Substitutions in an antibody Fv against the CRM domain of maize CFM3

The target is the CRM domain of the chloroplastic/mitochondrial factor CFM3 from Zea mays.

Target sequence: ETITDEERFMFRKLGLRMKAFLLLGRRGVFDGTIENMHLHWKYRELVKILVKAKSFADVKRIALSLEAESGGILVSVDKVSKGYAIVVFRGKNYRRPSSLR

Starting Fv, with heavy (HC) and light (LC) chains each numbered sequentially: VH: QVQLVESGGGVVRPGRSLRLSCAASGFTLSSHGMNWVRQAPGKGLEWVAYIFSTGRYKYYRDSVKGRFTISRDDSKNTLYLQMNSLRTEDTAVYYCARRKIGYDSEGQSFPLLLVWGLGTTVTVSS VL: DIVMTQSPLSLSVTPGEPASISCRSSQSLLLSDGNTYLDWYLQKPGHSPQLLIYLVSNRFSGVPDRFSGSGSGTEYTLKISRVEAEDVGVYYCMQSIEITLTFGQGTKLEIK

Structure prediction before any mutation:
């Protein structure tokens, strides 16, 4: 599944104005991260994740991992005042995985 | 040649309905989000509605919510605005406008209303 | 909604002279990505609006370099260094930081 350039830009703008739902620090991605993304996606199509204490290269690796493991679509990775913001879209045909609570 | 042409305007009494059409040529409507923007006689521009390229999301100015419906038929390359319960304050020239995300030579995006239609006039009067 | 306020609403300029148009927004147009979502459009007599300047200061392709934009926060300016007859029309600032776009009232530029 893909999104158009227009959708990507609009989702990025909307996501960057959202309050971050998750904060990832030095540990990065952990087991509860994906579950929490899907909890958020019950009510919102976009999730914003703030990543601190990581280099841009590490944040891009994290973003790609989140995309792959969540089944979502990576919208953007943007430098912000105290780290990086990752915005992930749940997908146009989103169904909550049965293996998650 | 990229072009947008509106039609369906006219003179109607308050409370009546009109359906505006915006025919696109020279590009595929399905790749672009589309806006309706209006301009009352002697007044400035006023945004009315927006629909995503996929049609999944629609947004309206508060004064038209519940009365106007934006829609698209990508097989006909046409954008629509269904206007119900028209009021005198809806009197305006209505433009459709294509939103485009372009990139400059440095890769920075700009979200712009680059292509505008010719406009169609709606007059709501008793 | 974000209110956009322009001044002056009308401007009469001798050809070859400069012109300056101000635009003020009711809140910051700066997004956390570092971009400021303020654009300028010109509507020439009898025509639909056309883009002049995007993201405060970037001239759209084909726009003469006598047009320049500046500003930050909530205050913005469009300048024309030497007005020409083809510049007549109504100038609008617009915010695109929100999906619900809003325009200034317009500034009508005329030649003396």

All structures and effects described here come from computational prediction and assessment of the binding interface, not from measurement.

Candidate 1, HC S53K/LC D33F, is predicted to bind more weakly than the starting design, which remains the incumbent. HC S53 in CDR-H2 hydrogen-bonds to target T4 and E6, while LC D33 in CDR-L1 forms a salt bridge with target R12 and rests against L16. Phenylalanine cannot keep that bridge, but the variant has no reliably modelled binding mode, and neither substitution can be singled out.

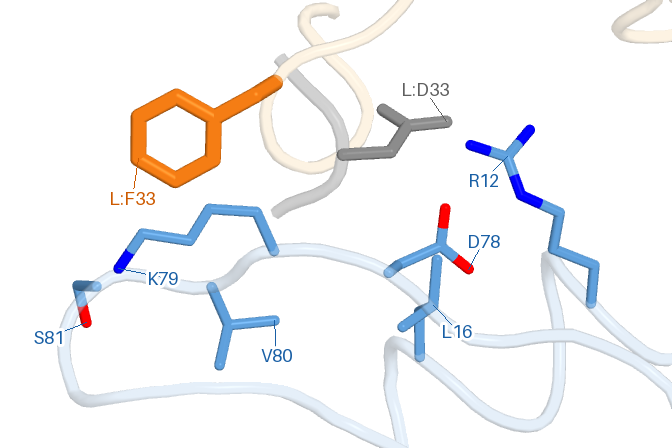
LC D33F, with the old side chain in gray, the new one in orange, and target R12, L16 and D78 to S81 in blue. The close-ups each come from a single predicted structure, whose polar contacts are dashed; the text follows the consensus of the predictions, so the two can differ.

With candidate 2, HC Y57H/LC I97Y, predicted affinity falls. HC Y57 in CDR-H2 lies against target F11 and hydrogen-bonds to E45, whereas LC I97 in CDR-L3 only grazes target K13 and R17. Histidine may lack the reach of tyrosine, although the new complex is too uncertain to confirm this.

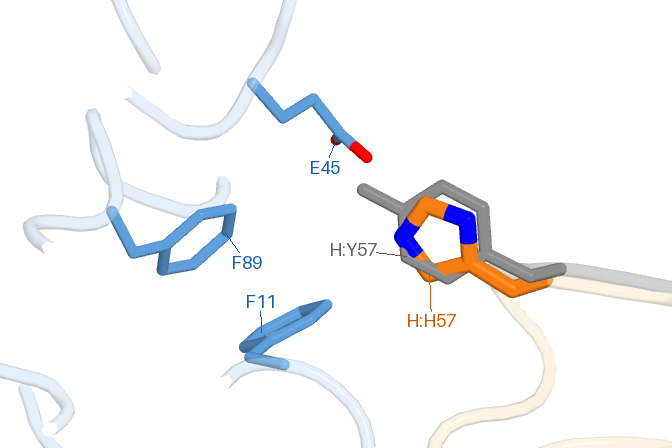
HC Y57H with target F11, E45 and F89.

Candidate 3, HC H32K/G33K/R56Q with LC S96D, is predicted to be deleterious. In CDR-H1, HC H32 skims target E6 and the HC G33 backbone hydrogen-bonds to it. HC R56 pairs with target E45, and the LC S96 backbone hydrogen-bonds to target K13. Lysine may crowd the glycine site, but none of the new side chains can be placed with confidence.

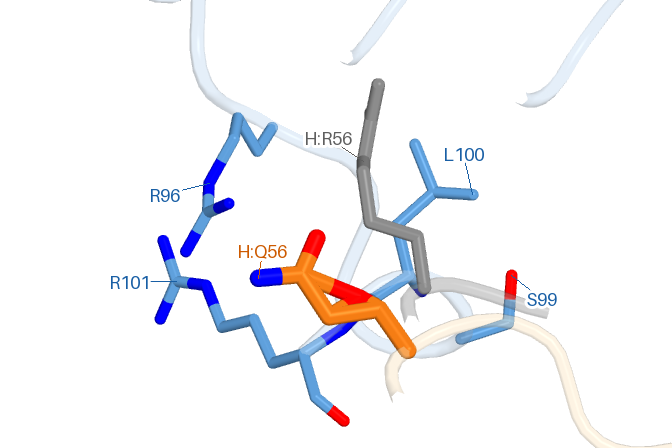
HC R56Q, with the old binder overlaid on the new pose, near target R96, S99, L100 and R101.

The modelled interaction gets weaker in candidate 4, HC I101R/LC S32V. HC I101 in CDR-H3 sits against target E6 and F9, while LC S32 lies at the fringe of target L16, K79 and V80. Losing a compact hydrophobic partner for target F9 is a plausible cost, though the variant's position on the target is unresolved.

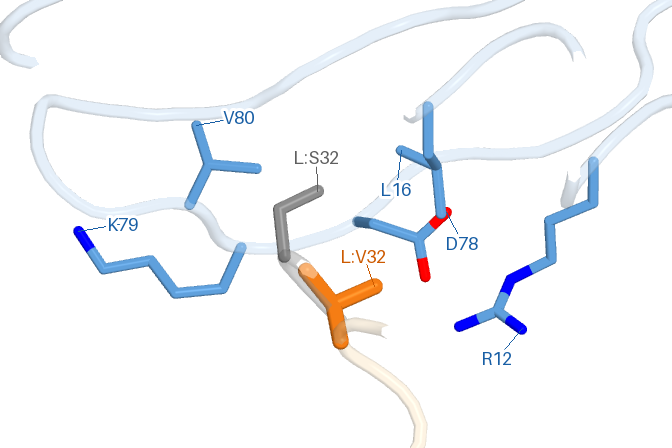
LC S32V with target R12, L16, D78, K79 and V80.

Candidate 5, LC F60A, is expected to reduce affinity. This CDR-L2 phenylalanine has no persistent contact with the target, and the alanine variant yields no dependable model of the complex. The contacts do not explain the result.

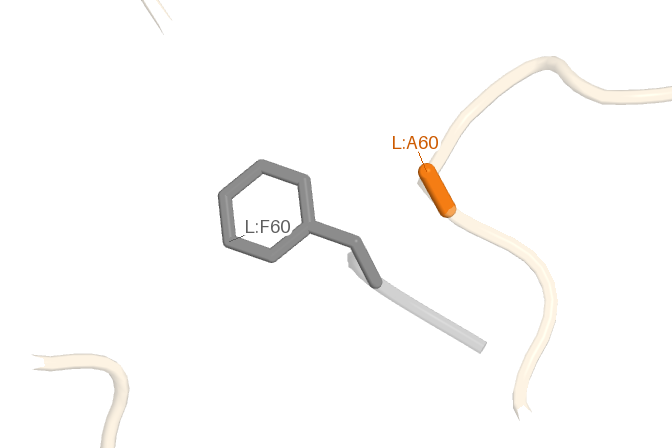
LC F60A, with no target residue close enough to show.

Candidate 6, HC R56D, is predicted to bind more tightly and becomes the incumbent. The CDR-H2 arginine forms a salt bridge with target E45 and lies along K92, hydrogen-bonding to its backbone. Aspartate gives up these interactions and only brushes target K92, while elsewhere LC S32 settles against target V80. Removing a positive charge from beside the lysine may outweigh the lost bridge.

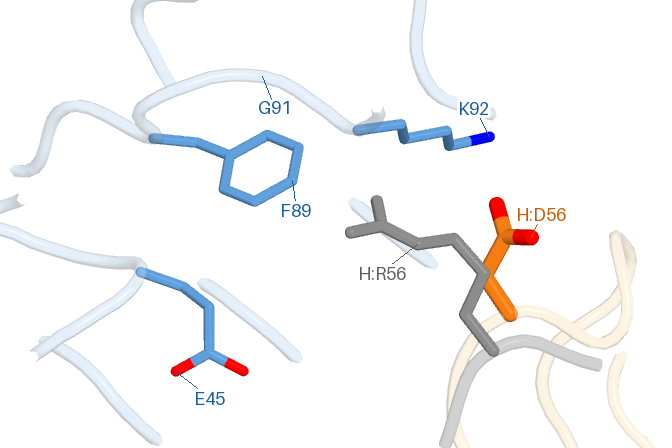
HC R56D with target E45, F89, G91 and K92.

In candidate 7, HC P111H, predicted affinity rises, and the substitution is carried forward. The CDR-H3 proline touches only target F9, whereas histidine reaches both F9 and M10 and hydrogen-bonds to K13. Its polar ring may help by engaging more of the target helix, or the loop may simply benefit from losing a rigid proline. Nearby contacts also shift, with HC F52 moving from target F11 to E6.

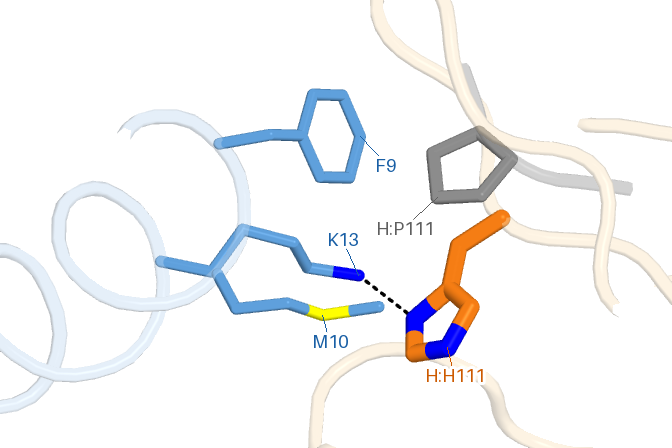
HC P111H, with the old binder overlaid on the new pose, beside target F9, M10 and K13.

Candidate 8, HC F52T/S53N/D56R with LC Y37W, is predicted to bind more weakly. HC F52 contacts target E6, E7 and M10, of which threonine keeps only M10. HC N53 hydrogen-bonds to target T4 instead of E6, and LC W37 adds target F9 to the existing K13 contact. In the incumbent, HC D56 now forms a salt bridge with target K92; arginine pairs with target E7 but puts a positive charge back beside K92. That repulsion would agree with candidate 6, although it is not isolated here.

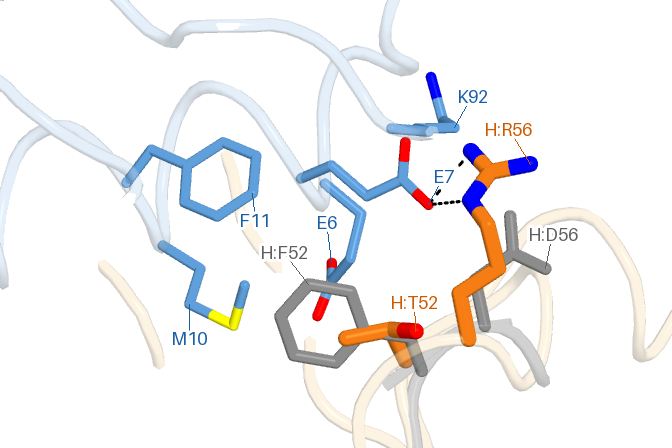
HC F52T/D56R with target E6, E7, M10, F11 and K92.

For candidate 9, HC I101D, the modelled interaction gets much weaker. Isoleucine lies against both target E6 and F9. Aspartate still touches F9 but brings its carboxylate close to that of E6. Charge repulsion and the loss of hydrophobic surface next to the aromatic ring probably both contribute.

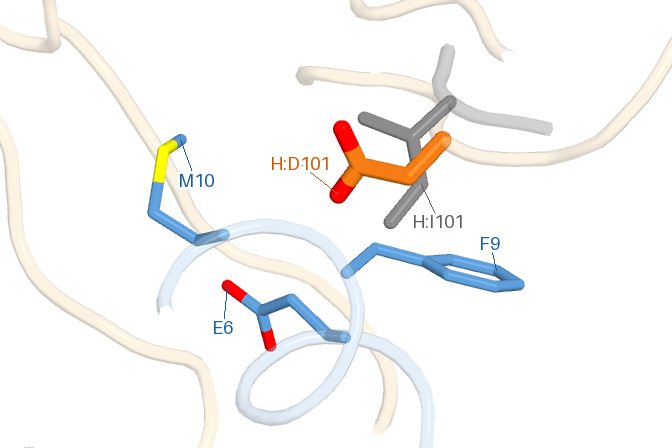
HC I101D with target E6, F9 and M10.

Candidate 10, HC S53D/LC S32I, is predicted to be neutral and is not retained. LC I32 extends the serine's contact with target V80 to L16 and K48, as suits a larger nonpolar side chain. HC D53 trades hydrogen bonding to target E6 for T4 and sits near the like charges of E6 and E7, while HC Y50 loses its hydrogen bond to target E6. Gains and losses may cancel.

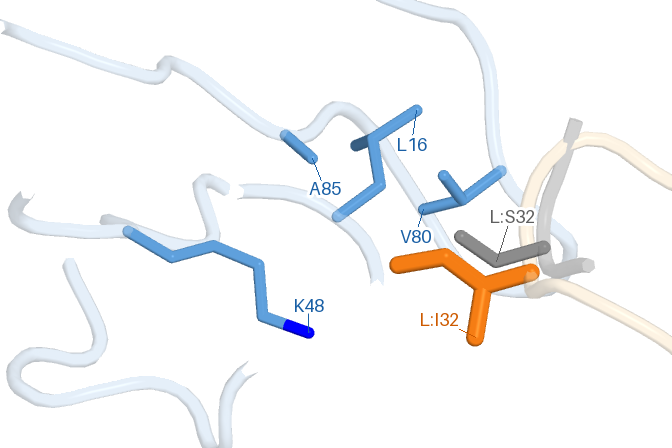
LC S32I with target L16, K48, V80 and A85.

With candidate 11, HC G102T, predicted affinity falls sharply. The glycine makes only glancing contact with target F9, and threonine has no lasting contact at all. Its neighbour HC I101 also loses hold of target F9, suggesting that the branched side chain disturbs a CDR-H3 conformation that glycine permits.

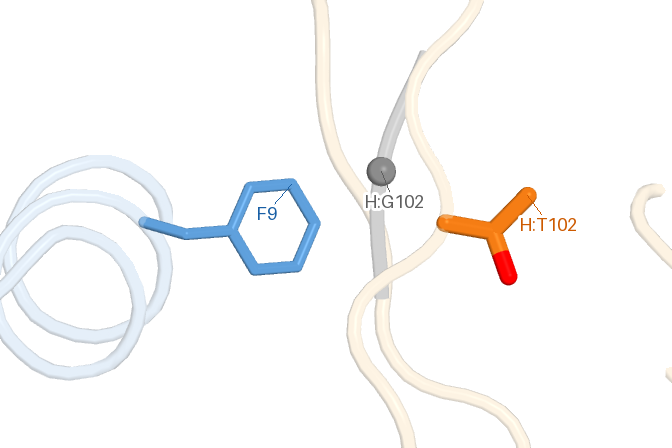
HC G102T with target F9.

Candidate 12, HC F52T/S53D/H111G with LC S32I, is expected to enhance affinity and becomes the incumbent. LC I32 again covers target L16, K48 and V80. HC D53 hydrogen-bonds to target T4, with a like-charge approach to E7 but no longer to E6. HC T52 retains only target M10, which HC Y57 and Y59 now also reach. HC G111 gives up the histidine's contacts and merely skims target F9, so those contacts are evidently dispensable. The difference from candidate 10 is HC F52T/H111G, and these smaller residues may together let the helix seat differently. Their separate contributions are unknown.

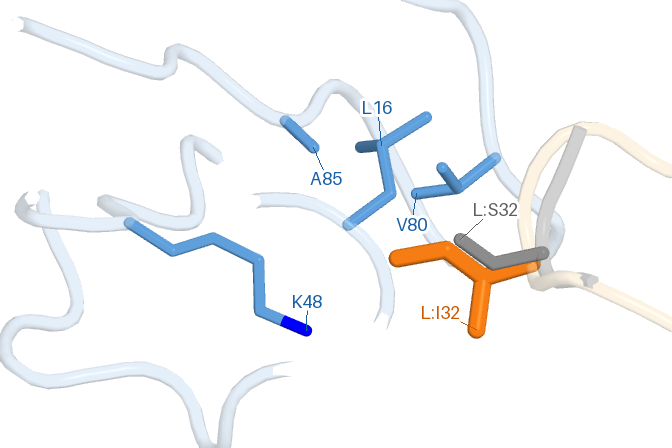
LC S32I beside target L16, K48, V80 and A85.

Candidate 13, HC R99D with LC L31E/D33E/I97E, is predicted to be strongly deleterious. In the incumbent, HC R99 forms a salt bridge with target E6 and leans on F9. LC L31 contacts target L16 and R17, LC D33 pairs with target R12, and LC I97 touches target R17. No trustworthy arrangement emerges for the variant. Reversing the charge opposite target E6 and removing a hydrophobic partner of L16 are both plausible causes.

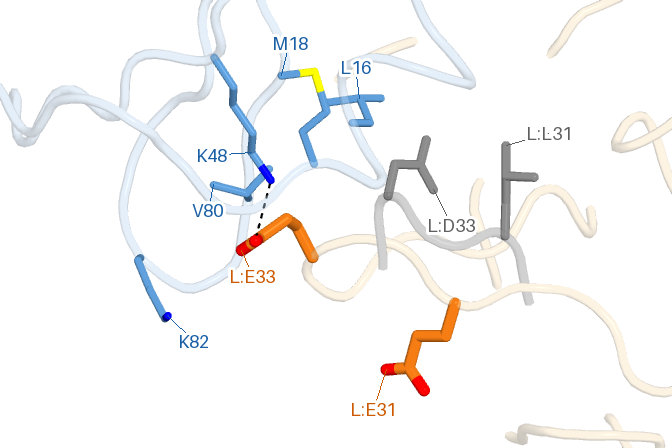
LC L31E/D33E, with the old binder overlaid on the new pose, near target L16, M18, K48, V80 and K82.

The modelled interaction for candidate 14, LC N35K/F60A, gets slightly stronger, and both substitutions are kept. Neither original residue has a steady target contact, nor does LC A60, and LC K35 lies near the like charge of target R12. The small gain may be indirect, since HC Q108 now hydrogen-bonds to target D78 and the HC S109 backbone to target R12. Given candidate 5, LC F60A cannot be assumed to help by itself.

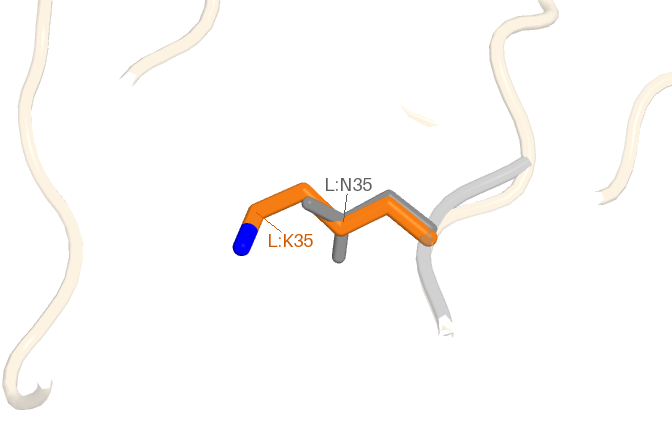
LC N35K, with no target residue close enough to show.

Candidate 15, HC K100E, leaves predicted affinity essentially unchanged, and the incumbent stands. Neither side chain engages the target, which may be why this CDR-H3 position tolerates charge reversal despite lying between two contact residues.

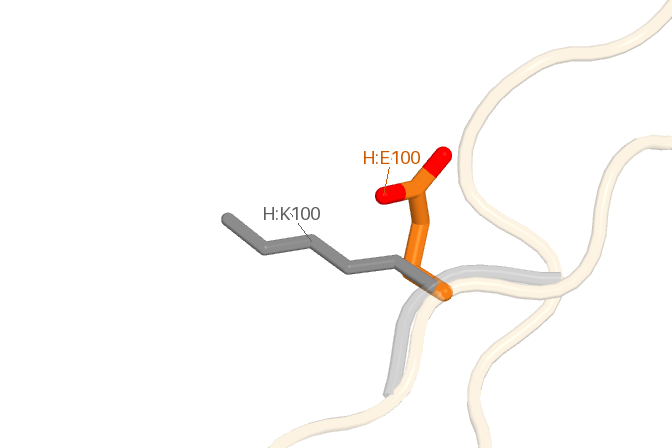
HC K100E, with no target residue near enough to draw.

Candidate 16, LC I32M/I97E, is predicted to bind about as tightly as the incumbent and is not adopted. Methionine covers the same target L16, K48 and V80 patch as isoleucine. LC E97 replaces a packing contact with a salt bridge to target R17, but LC L31 loses its contact with that arginine. The new charge pair may only offset what it displaces.

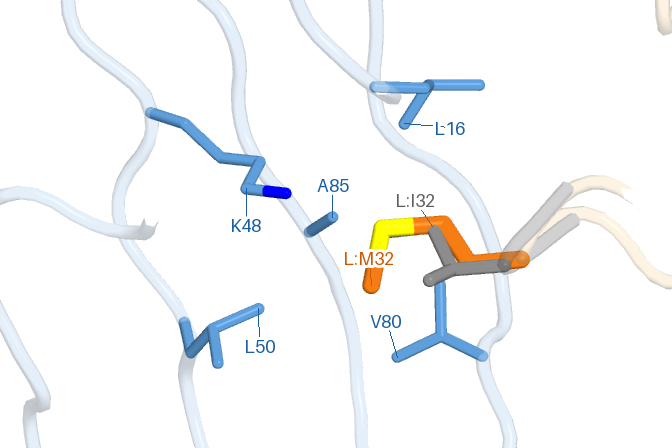
LC I32M with target L16, K48, L50, V80 and A85.

In candidate 17, HC Q108E, predicted affinity falls. Glutamine hydrogen-bonds to target D78, whereas glutamate forms a salt bridge with target R12 while facing the negative charge of D78. The backbone hydrogen bond from HC S109 to target R12 also disappears. A neutral amide appears better suited to a site flanked by opposite charges.

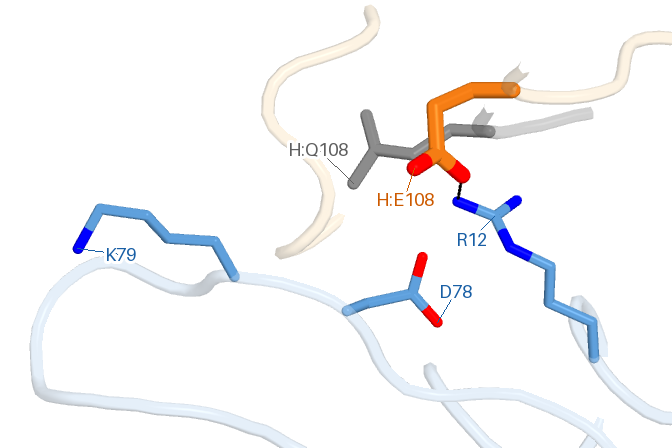
HC Q108E with target R12, D78 and K79.

Candidate 18, LC D33Q, is expected to reduce affinity. Glutamine gives up the salt bridge to target R12 and the contact with L16, turning instead to K79 and the V80 backbone. The hydrogen bonds of HC Q108 and S109 to the target are lost as well. The aspartate may therefore both attract target R12 and hold it in place for CDR-H3.

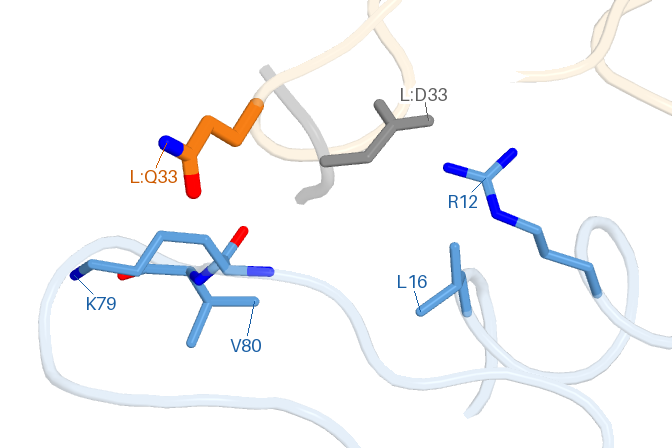
LC D33Q with target R12, L16, K79 and V80.

The best design overall is candidate 14, which carries HC F52T/S53D/R56D/P111G and LC S32I/N35K/F60A. It is predicted to bind far more tightly than the starting Fv, and its interface is modelled with confidence.

Final sequence: VH: QVQLVESGGGVVRPGRSLRLSCAASGFTLSSHGMNWVRQAPGKGLEWVAYITDTGDYKYYRDSVKGRFTISRDDSKNTLYLQMNSLRTEDTAVYYCARRKIGYDSEGQSFGLLLVWGLGTTVTVSS VL: DIVMTQSPLSLSVTPGEPASISCRSSQSLLLIDGKTYLDWYLQKPGHSPQLLIYLVSNRASGVPDRFSGSGSGTEYTLKISRVEAEDVGVYYCMQSIEITLTFGQGTKLEIK

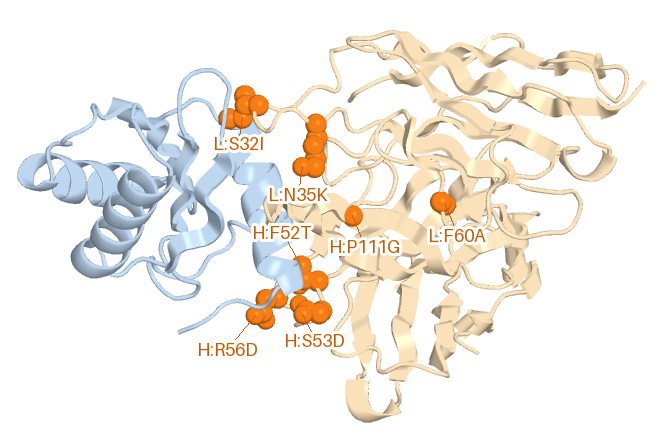
The final complex, with the target in pale blue, the binder in pale orange and the side chains that differ from the start as orange spheres.

The predictions favor a binder that follows the target helix from E6 to R17, covering its hydrophobic residues and pairing with its charges. Target F9 is served by nonpolar HC I101, M10 by HC Y50, T52, Y57 and Y59 together with LC I99, and L16 by LC L31. Isoleucine or methionine at LC 32 extends this cover to target V80. The favored charge pairs are HC R99 with target E6, HC D56 with target K92, LC D33 with target R12 and LC E98 with target R17, although only HC D56 and LC D33 are supported by single substitutions. The predictions also favor a neutral amide at HC 108, glycine at HC 102 and, in combination, small residues at HC 52 and 111.

They disfavor acidic side chains at HC 101 and 108, arginine at HC 56, threonine at HC 102 and removal of the charge at LC 33. A new salt bridge is not enough to raise predicted affinity when it brings a like charge close or displaces an existing contact.